# A nanobody against SpoVG

Target, the septation regulator SpoVG from Heliobacterium: MMVTNVKLKKFDAERKVKAVVSVTLDNAFVVHDIKVVESPKGLIVTMPSRKIRSGGYRDIAHPISQEAREMISKAVLDTFERAQIEGASTL

Starting nanobody, numbered sequentially along the chain: EVQLAESGGGLVEPGGSLRLSCAASGRTFSDLSMGWGRQAPGKQRELVATILTSGEELYVDSVKGRFTISRDNAKNTVYLQMNSLKPEDTAVYYCNARYIDSGGRRISSWGQGTQVTVSS

In silico complex, binder last:
Amino acid sequence: MMVTNVKLKKFDAERKVKAVVSVTLDNAFVVHDIKVVESPKGLIVTMPSRKIRSGGYRDIAHPISQEAREMISKAVLDTFERAQIEGASTL
Amino acid sequence: EVQLAESGGGLVEPGGSLRLSCAASGRTFSDLSMGWGRQAPGKQRELVATILTSGEELYVDSVKGRFTISRDNAKNTVYLQMNSLKPEDTAVYYCNARYIDSGGRRISSWGQGTQVTVSS
């Protein structure tokens, strides 16, 4: 299973939610609302989720293997880095 | 843990050239996205060039056409060739290495920096 496209939907380097992306798998399946989020330990990639009755969140879709998790995270963060560099034209 | 050692900074006249080098150790080099950042006085440090594990090179607009990033995986080394240097390029230049850990986090390491000064 391979990431075959990442589409940047929103980009805001100044907010905690830095980006919102869509990821296409095997040219056949798309997952929307994947986010790049700032955390104390660095940037993390979060899956789309919904609020649940107990006050927490449940992922609508998520990777179930470490290989899939790393592949998705790498592809998303590479896309974020491209957008970040393309936006950083001022010195 | 990634250890980074920069070299190649110095004083150069406008229009001149410098080549920065950074040796990396502590992790498999081919798994690292490598980059160069710079910090001018009174400014935040920023990435100015990066080379991804795929070999894709990315640059900020202010250095496109003047700076070239490259990597030599056999020597565990990333380079920044800086041509047509301007006084505005004066900064401490930091080597940067990034990888994704098993938890999906981007881990970033920075070197100690090497001074580049462009003045007549």

The site combined a helical stretch of the target, from Gln66 to Ser89, with strand and loop residues between Ser39 and Ile44. The binder's CDR2 lay against the later part of the helical stretch, while CDR3 reached both the helix and the strand. All structures and binding effects described here were computed, and none was measured. Each trial mutated the running best, initially the starting nanobody, and was compared with it.

Trial 1. Arg98 to Ser, Asp101 to Gln and Arg105 to Gly, all in CDR3, were expected to leave binding much as it was. Ser98 gave up a salt bridge to target Glu81, Gly105 lost the packing on target Lys41 and Ile44, and Gln101 remained peripheral. New hydrogen bonds, from binder Thr50 to target Glu81 and from the binder's Gly104 backbone to target Ser73, may have compensated. The starting design was retained.

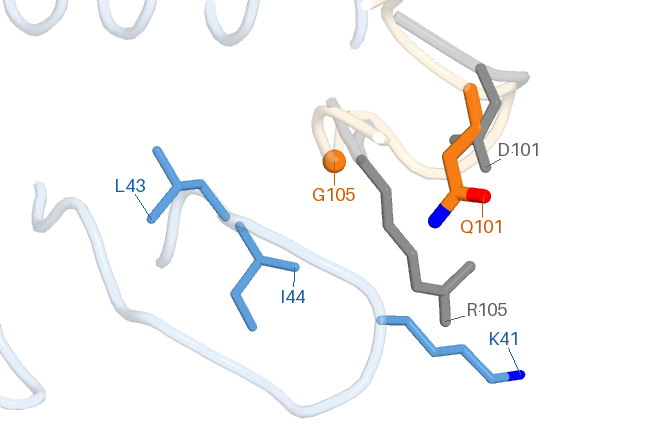
Arg105 to Gly and Asp101 to Gln, with old side chains in gray, new ones in orange and target Lys41, Leu43 and Ile44 in blue. Each close-up shows one of several predicted models, with close polar atoms joined by dashes; the text goes by what most predictions agree on, which may be fewer bonds.

Trial 2. With Gly103 to Gln and Arg105 to Tyr in CDR3, predicted binding rose sharply. Gln103 hydrogen-bonded to target Lys41, and Tyr105 added target Gly42 to the arginine's contacts with Lys41 and Ile44. Binder Asp101 and Ile107 also engaged that lysine, through a salt bridge and packing respectively. Replacing a positive side chain with a neutral ring probably made the lysine easier to surround, although the mutations were not separated. Both were carried forward.

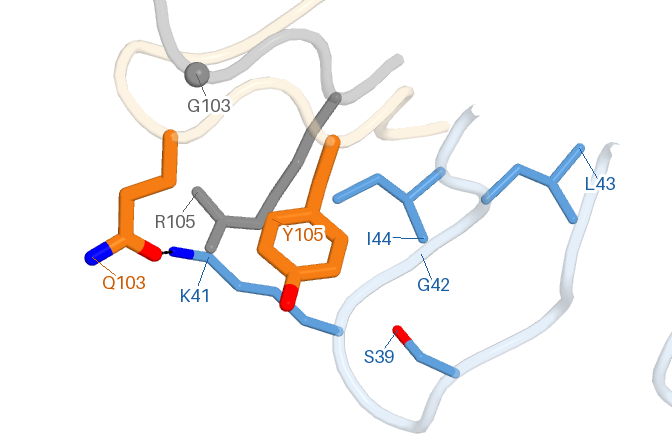
Arg105 to Tyr and Gly103 to Gln, with target Ser39 and Lys41 through Ile44.

Trial 3. With Leu58 to Gln in CDR2 and Gln103 to Trp in CDR3, affinity was estimated to be far lower than that of the running best. Leu58 had rested on target Arg82 and Ile85, and Gln103 had bonded to target Lys41. The variant could not be placed reliably on the target, so its contacts offered no explanation. It was discarded.

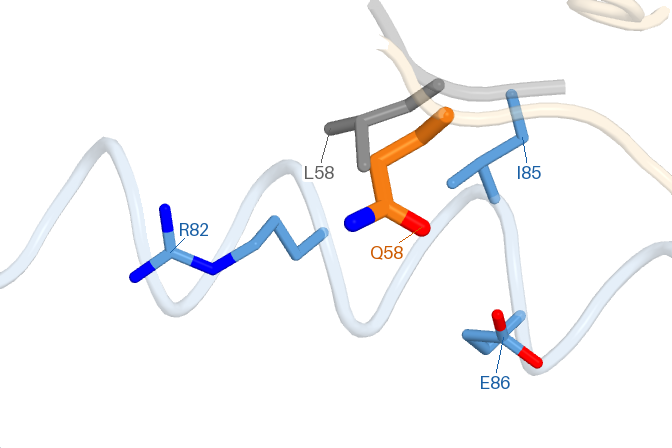
Leu58 to Gln, with target Arg82, Ile85 and Glu86.

Trial 4. Leu52 to Glu, in CDR2, sent predicted binding steeply down. The leucine had packed against target Asp78, whereas the glutamate found no stable partner. A carboxylate was probably unwelcome beside this acidic residue, and a new salt bridge from binder Arg106 to the same aspartate did not offset the loss. Leu52 was kept.

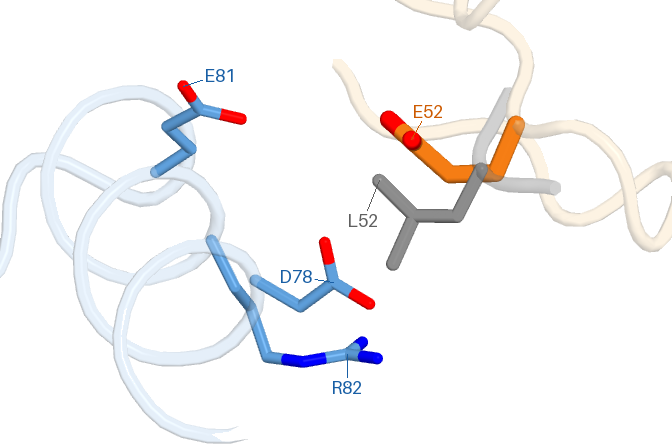
Leu52 to Glu, with target Asp78, Glu81 and Arg82.

Trial 5. Leu52 to Phe, Arg98 to Lys and Tyr105 to Arg made a strongly affinity-reducing combination in the prediction. Phe52 spread from target Asp78 onto Glu81 and Arg82, and Lys98 preserved the salt bridge to target Glu81. Arg105, however, put positive charge back beside target Lys41, which lost its bridge to binder Asp101. Repulsion was a plausible cause, though the bulkier Phe52 could also have contributed. None was adopted.

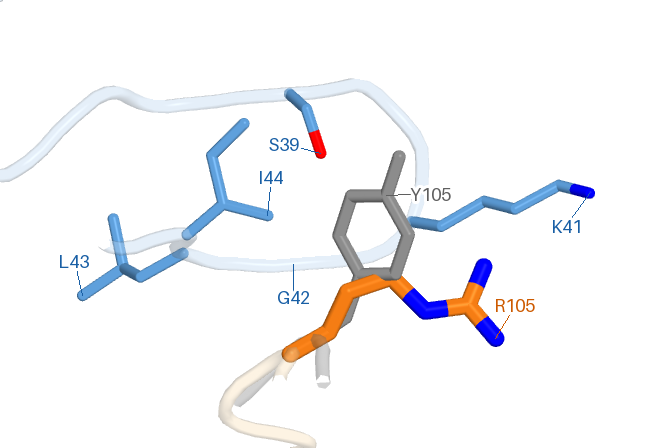
Tyr105 to Arg, with target Ser39 and Lys41 through Ile44.

Trial 6. Ile100 to Leu, in CDR3, was expected to improve binding. The side chain stayed on target Leu77 but exchanged target Lys74 for Ser73. The two isomers differ in where they branch, so the gain probably came from a better fit against the helix. This variant became the running best.

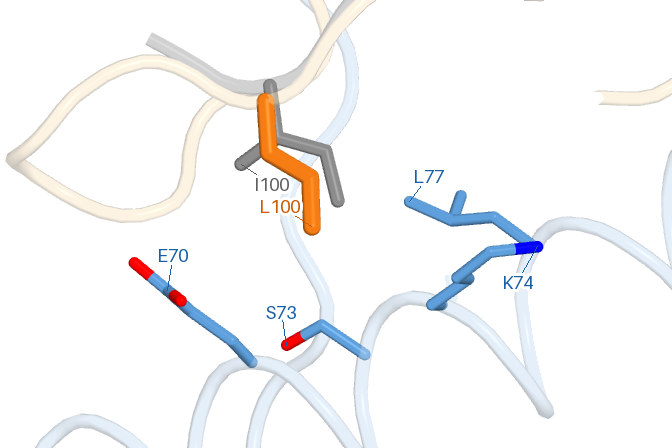
Ile100 to Leu, with target Glu70, Ser73, Lys74 and Leu77.

Trial 7. With Tyr59 to Phe in CDR2, and Ser102 and Tyr105 both changed to Gly, modelled binding fell heavily. Phe59 remained marginal, and the Gly102 backbone bonded to target Gln66. Gly105 surrendered the packing on target Lys41 and Ile44, and binder Asp101 and Gln103 also released the lysine. Losing this cluster, perhaps with added loop flexibility, seemed to outweigh a new backbone bond between binder Gly104 and target Val45. The variant was dropped.

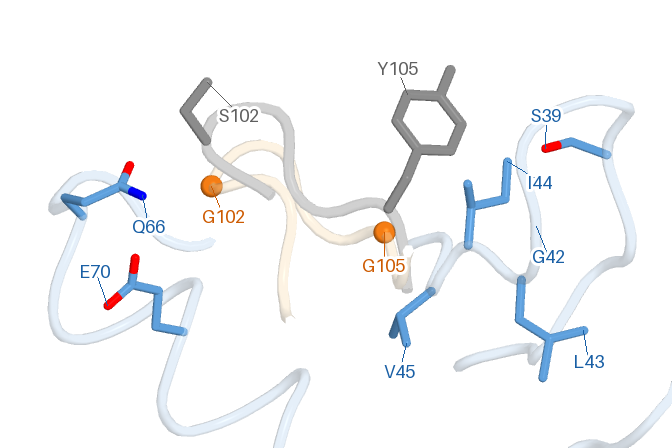
Tyr105 to Gly and Ser102 to Gly, with target Ser39, Gly42 through Val45, Gln66 and Glu70.

Trial 8. The affinity of the Tyr105 to Ile variant was estimated to be close to that of the running best. Isoleucine covered target Lys41 and Ile44 as tyrosine had, and also touched Gly42, although binder Gln103 lost its hydrogen bond. Nonpolar bulk apparently served here without an aromatic ring. Tyr105 stayed.

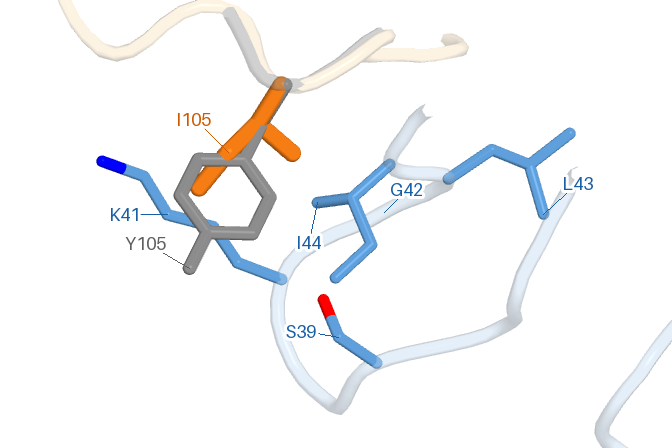
Tyr105 to Ile, with target Ser39 and Lys41 through Ile44.

Trial 9. Tyr59 to His and Asp101 to Tyr put predicted binding far below the running best. Like the tyrosine it replaced, His59 only grazed target Ile85. Tyr101 could not reproduce the salt bridge to target Lys41 and made no lasting contact. Hydrogen bonds from binder Gln103 to target Lys41 and from binder Asp61 to target Ser89 also disappeared, suggesting that both ends of the interface had loosened. Neither mutation was kept.

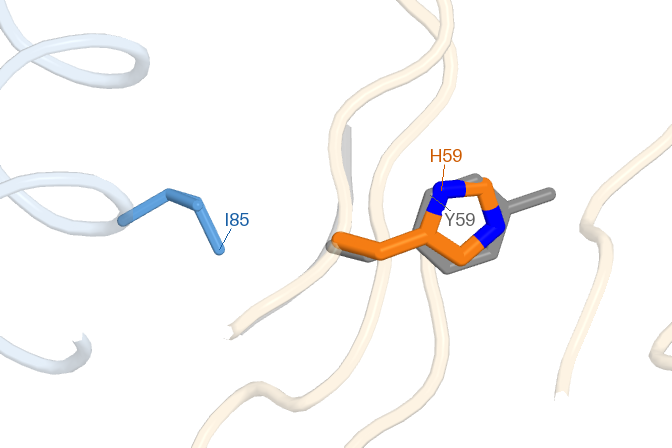
Tyr59 to His, with target Ile85.

Trial 10. Arg98 to Lys with Arg106 to Trp, both in CDR3, was computed to be affinity-neutral. Lys98 maintained a salt bridge to target Glu81. Trp106 lost the arginine's bridge to that glutamate but kept the backbone bond to target Leu43, and extended its packing from Leu43 and Leu77 to Lys74 and Glu81. Broader packing may have balanced the lost charge pair. The running best stood.

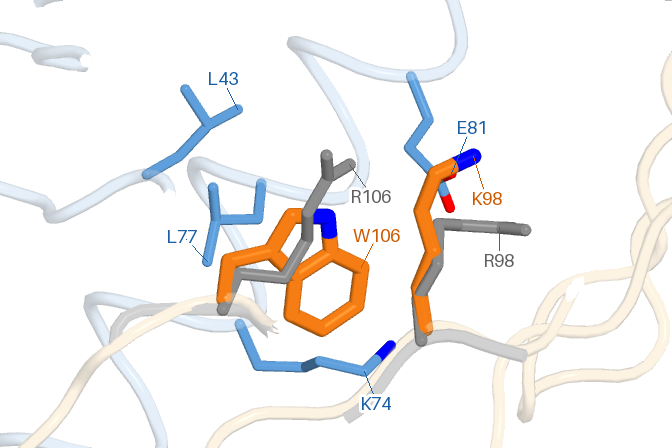
Arg106 to Trp and Arg98 to Lys, with target Leu43, Lys74, Leu77 and Glu81.

Trial 11. Arg98 to Lys, Gln103 to Gly and Arg106 to Trp were expected to leave binding essentially unchanged. Lys98 and Trp106 behaved as in the preceding trial, while Gly103 abandoned the hydrogen bond to target Lys41. The similar outcome suggested that this bond contributed little, at least in this setting. Nothing was carried forward.

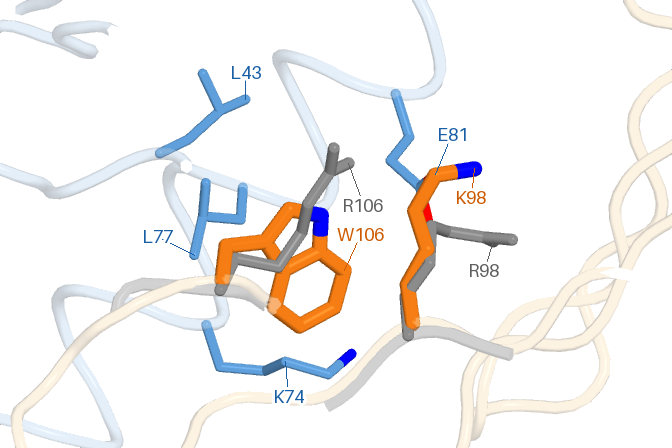
Arg106 to Trp and Arg98 to Lys, with target Leu43, Lys74, Leu77 and Glu81.

Trial 12. With Leu58 to Gly, Tyr59 to Ile and Ser102 to His in place, predicted binding dropped sharply. Gly58 lost the packing on target Arg82 and Ile85, Ile59 stayed marginal, and the His102 backbone bonded to target Gln66. Framework residue Asp61 of the binder also parted from target Ser89. Removing the leucine was a likely cause, consistent with trial 3, but it was never tested alone. The variant was set aside.

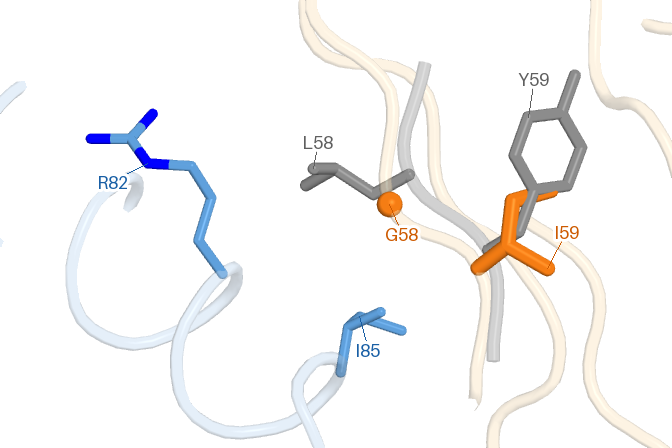
Leu58 to Gly and Tyr59 to Ile, with target Arg82 and Ile85.

Trial 13. For Arg98 to Trp, Leu100 to Met and Tyr105 to His, affinity was estimated to be much lower than that of the running best. Trp98 traded the salt bridge with target Glu81 for packing on Leu77. Met100 added contacts with target Glu70 and Lys74, and His105 kept its packing while bonding to target Ser39. The lost bridge may have mattered, but the contacts did not explain so large a decline. All three were discarded.

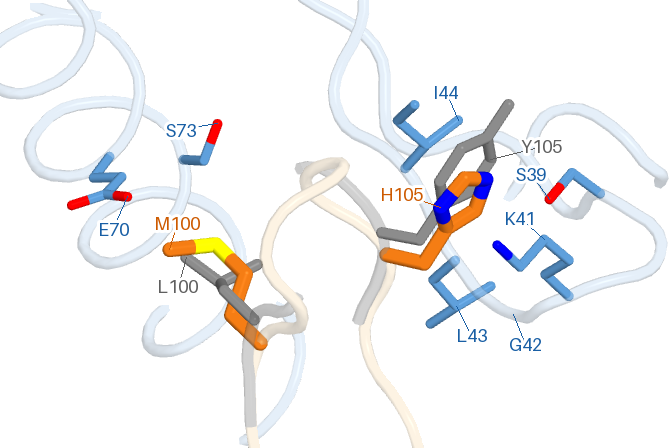
Tyr105 to His and Leu100 to Met, with target Ser39, Lys41 through Ile44, Glu70 and Ser73.

Trial 14. Thr50 to Val and Leu52 to Ile in CDR2, with Ile107 to Val in CDR3, brought modelled binding down. Val50 gained packing on target Ile85, and Ile52 still met target Asp78. The shorter Val107 scarcely reached target Lys41, which also lost its bridge to binder Asp101, and binder Asp61 lost its bond to target Ser89. These losses may have outweighed the gain. The running best was unchanged.

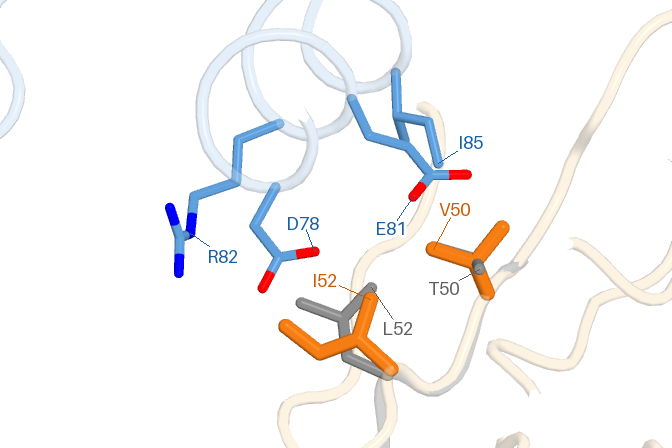
Leu52 to Ile and Thr50 to Val, with target Asp78, Glu81, Arg82 and Ile85.

Trial 15. Arg98 to Tyr with Gly104 to Leu, in CDR3, was an affinity-neutral change in the prediction. Tyr98 gave up the salt bridge and only brushed target Glu81. Leu104 packed on target Arg69 and Glu70, whereas the glycine had lightly touched the strand. One effect may have cancelled the other, and neither mutation was retained.

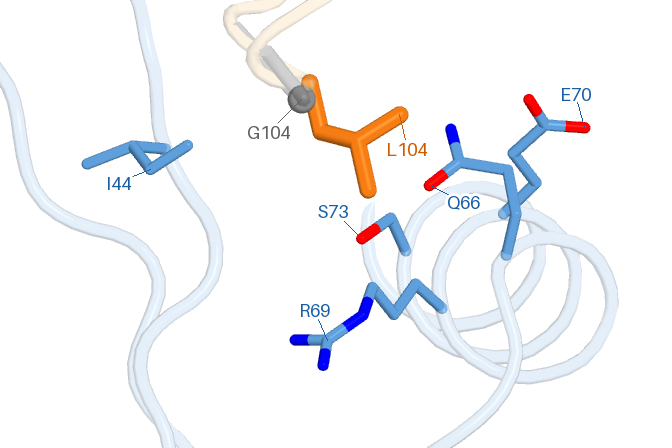
Gly104 to Leu, with target Ile44, Gln66, Arg69, Glu70 and Ser73.

Trial 16. Leu100 to Phe and Gly104 to Arg were expected to weaken binding greatly. Phe100 added target Lys74 to the leucine's contacts with Ser73 and Leu77. Arg104 packed on target Arg69, bringing two positive charges together where a neutral leucine had seemed tolerable. Repulsion was a reasonable explanation, although the larger ring at position 100 could have shared the blame. Both were rejected.

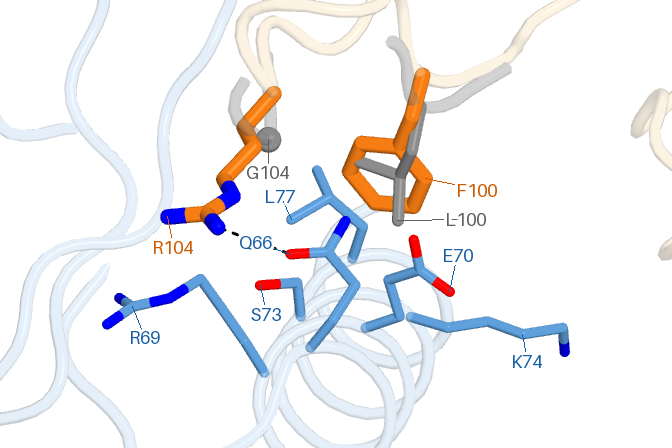
Leu100 to Phe and Gly104 to Arg, with target Gln66, Arg69, Glu70, Ser73, Lys74 and Leu77.

Trial 17. With Tyr59 to Thr in place, computed binding stayed level. Both side chains merely skimmed target Ile85, suggesting a minor role for this position. Binder Thr53 and Asp101 lost their polar links to target Lys74 and Lys41, respectively, without evident cost, so losing the Asp101 bridge did not by itself account for earlier declines. Tyr59 remained.

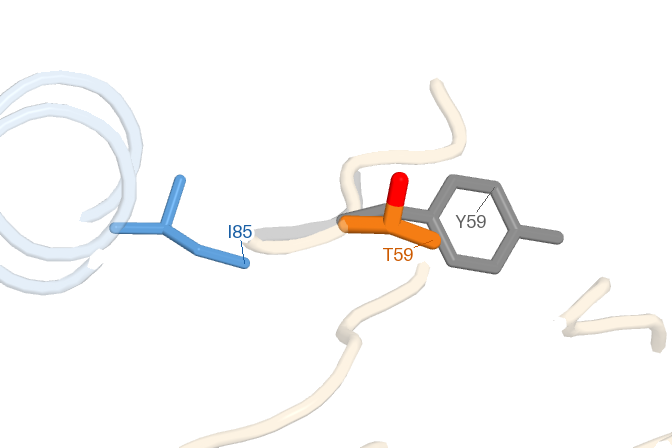
Tyr59 to Thr, with target Ile85.

Trial 18. The affinity of the Arg98 to Ser variant was estimated to be lower than that of the running best. The short serine lost both the packing and the salt bridge with target Glu81, and nothing replaced them. This pairing thus appeared useful, though trials 1 and 15 suggested that other changes could offset its loss. Arg98 was kept.

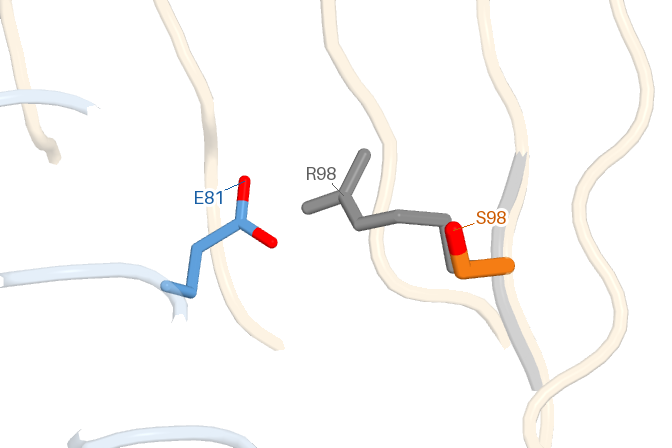
Arg98 to Ser, with target Glu81.

Trial 19. Ser33 to Thr in CDR1, with Arg98 to Lys and Arg106 to Trp, moved predicted binding up. Lys98 packed on target Glu81 and kept the salt bridge. Trp106 lay across target Leu43, Lys74, Leu77 and Glu81, with a hydrogen bond to the glutamate replacing the arginine's bridge. Thr33 lightly touched target Lys74 and Asp78, where serine had no steady contact. As the only difference from trial 10, the threonine appeared to tip the balance, perhaps by helping its neighbors settle. All three were adopted.

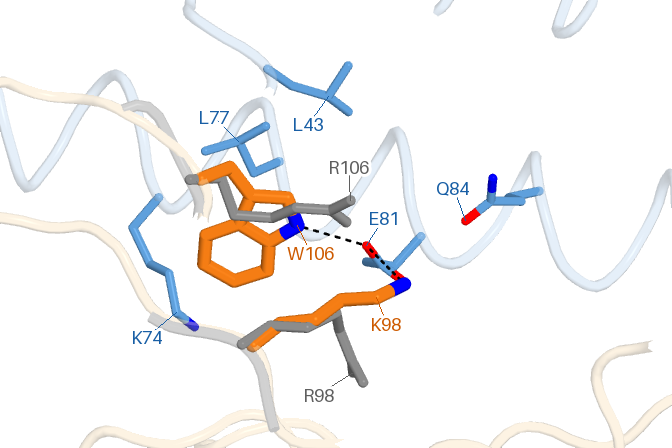
Arg106 to Trp and Arg98 to Lys, with target Leu43, Lys74, Leu77, Glu81 and Gln84.

That variant was the best overall, with a confidently modelled interface and far stronger predicted binding than the start. It carried Ser33 to Thr, Arg98 to Lys, Ile100 to Leu, Gly103 to Gln, Arg105 to Tyr and Arg106 to Trp.

Final nanobody: EVQLAESGGGLVEPGGSLRLSCAASGRTFSDLTMGWGRQAPGKQRELVATILTSGEELYVDSVKGRFTISRDNAKNTVYLQMNSLKPEDTAVYYCNAKYLDSQGYWISSWGQGTQVTVSS

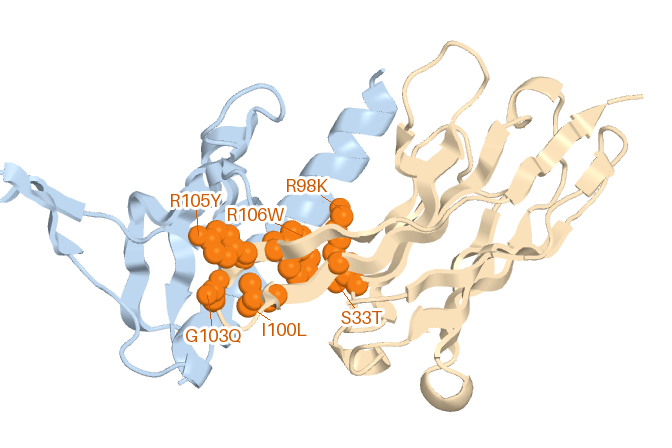
The final complex, with the target in pale blue, the binder in pale orange and side chains that differ from the start as orange spheres.

The predictions favored a binder that held both the strand and the helix. Around target Lys41 and Ile44, they favored neutral bulk at binder position 105, either Tyr or Ile, supported by Asp101 and Ile107. Along the helix, they favored Leu100 near target Ser73 and Arg or Lys at 98 opposite target Glu81. Binder position 106 bonded through its backbone to target Leu43 and accepted Arg or Trp, with Lys98 and Trp106 doing best alongside Thr33. In CDR2, the favored designs kept leucines at 52, against target Asp78, and at 58, against target Arg82 and Ile85, while positions 59 and 103 allowed some variation.

The predictions disfavored an acid at binder position 52. Less directly, since other mutations were present, they argued against losing Leu58 and against positive charge beside target Lys41 or Arg69. Additional contacts alone were no assurance of better predicted binding.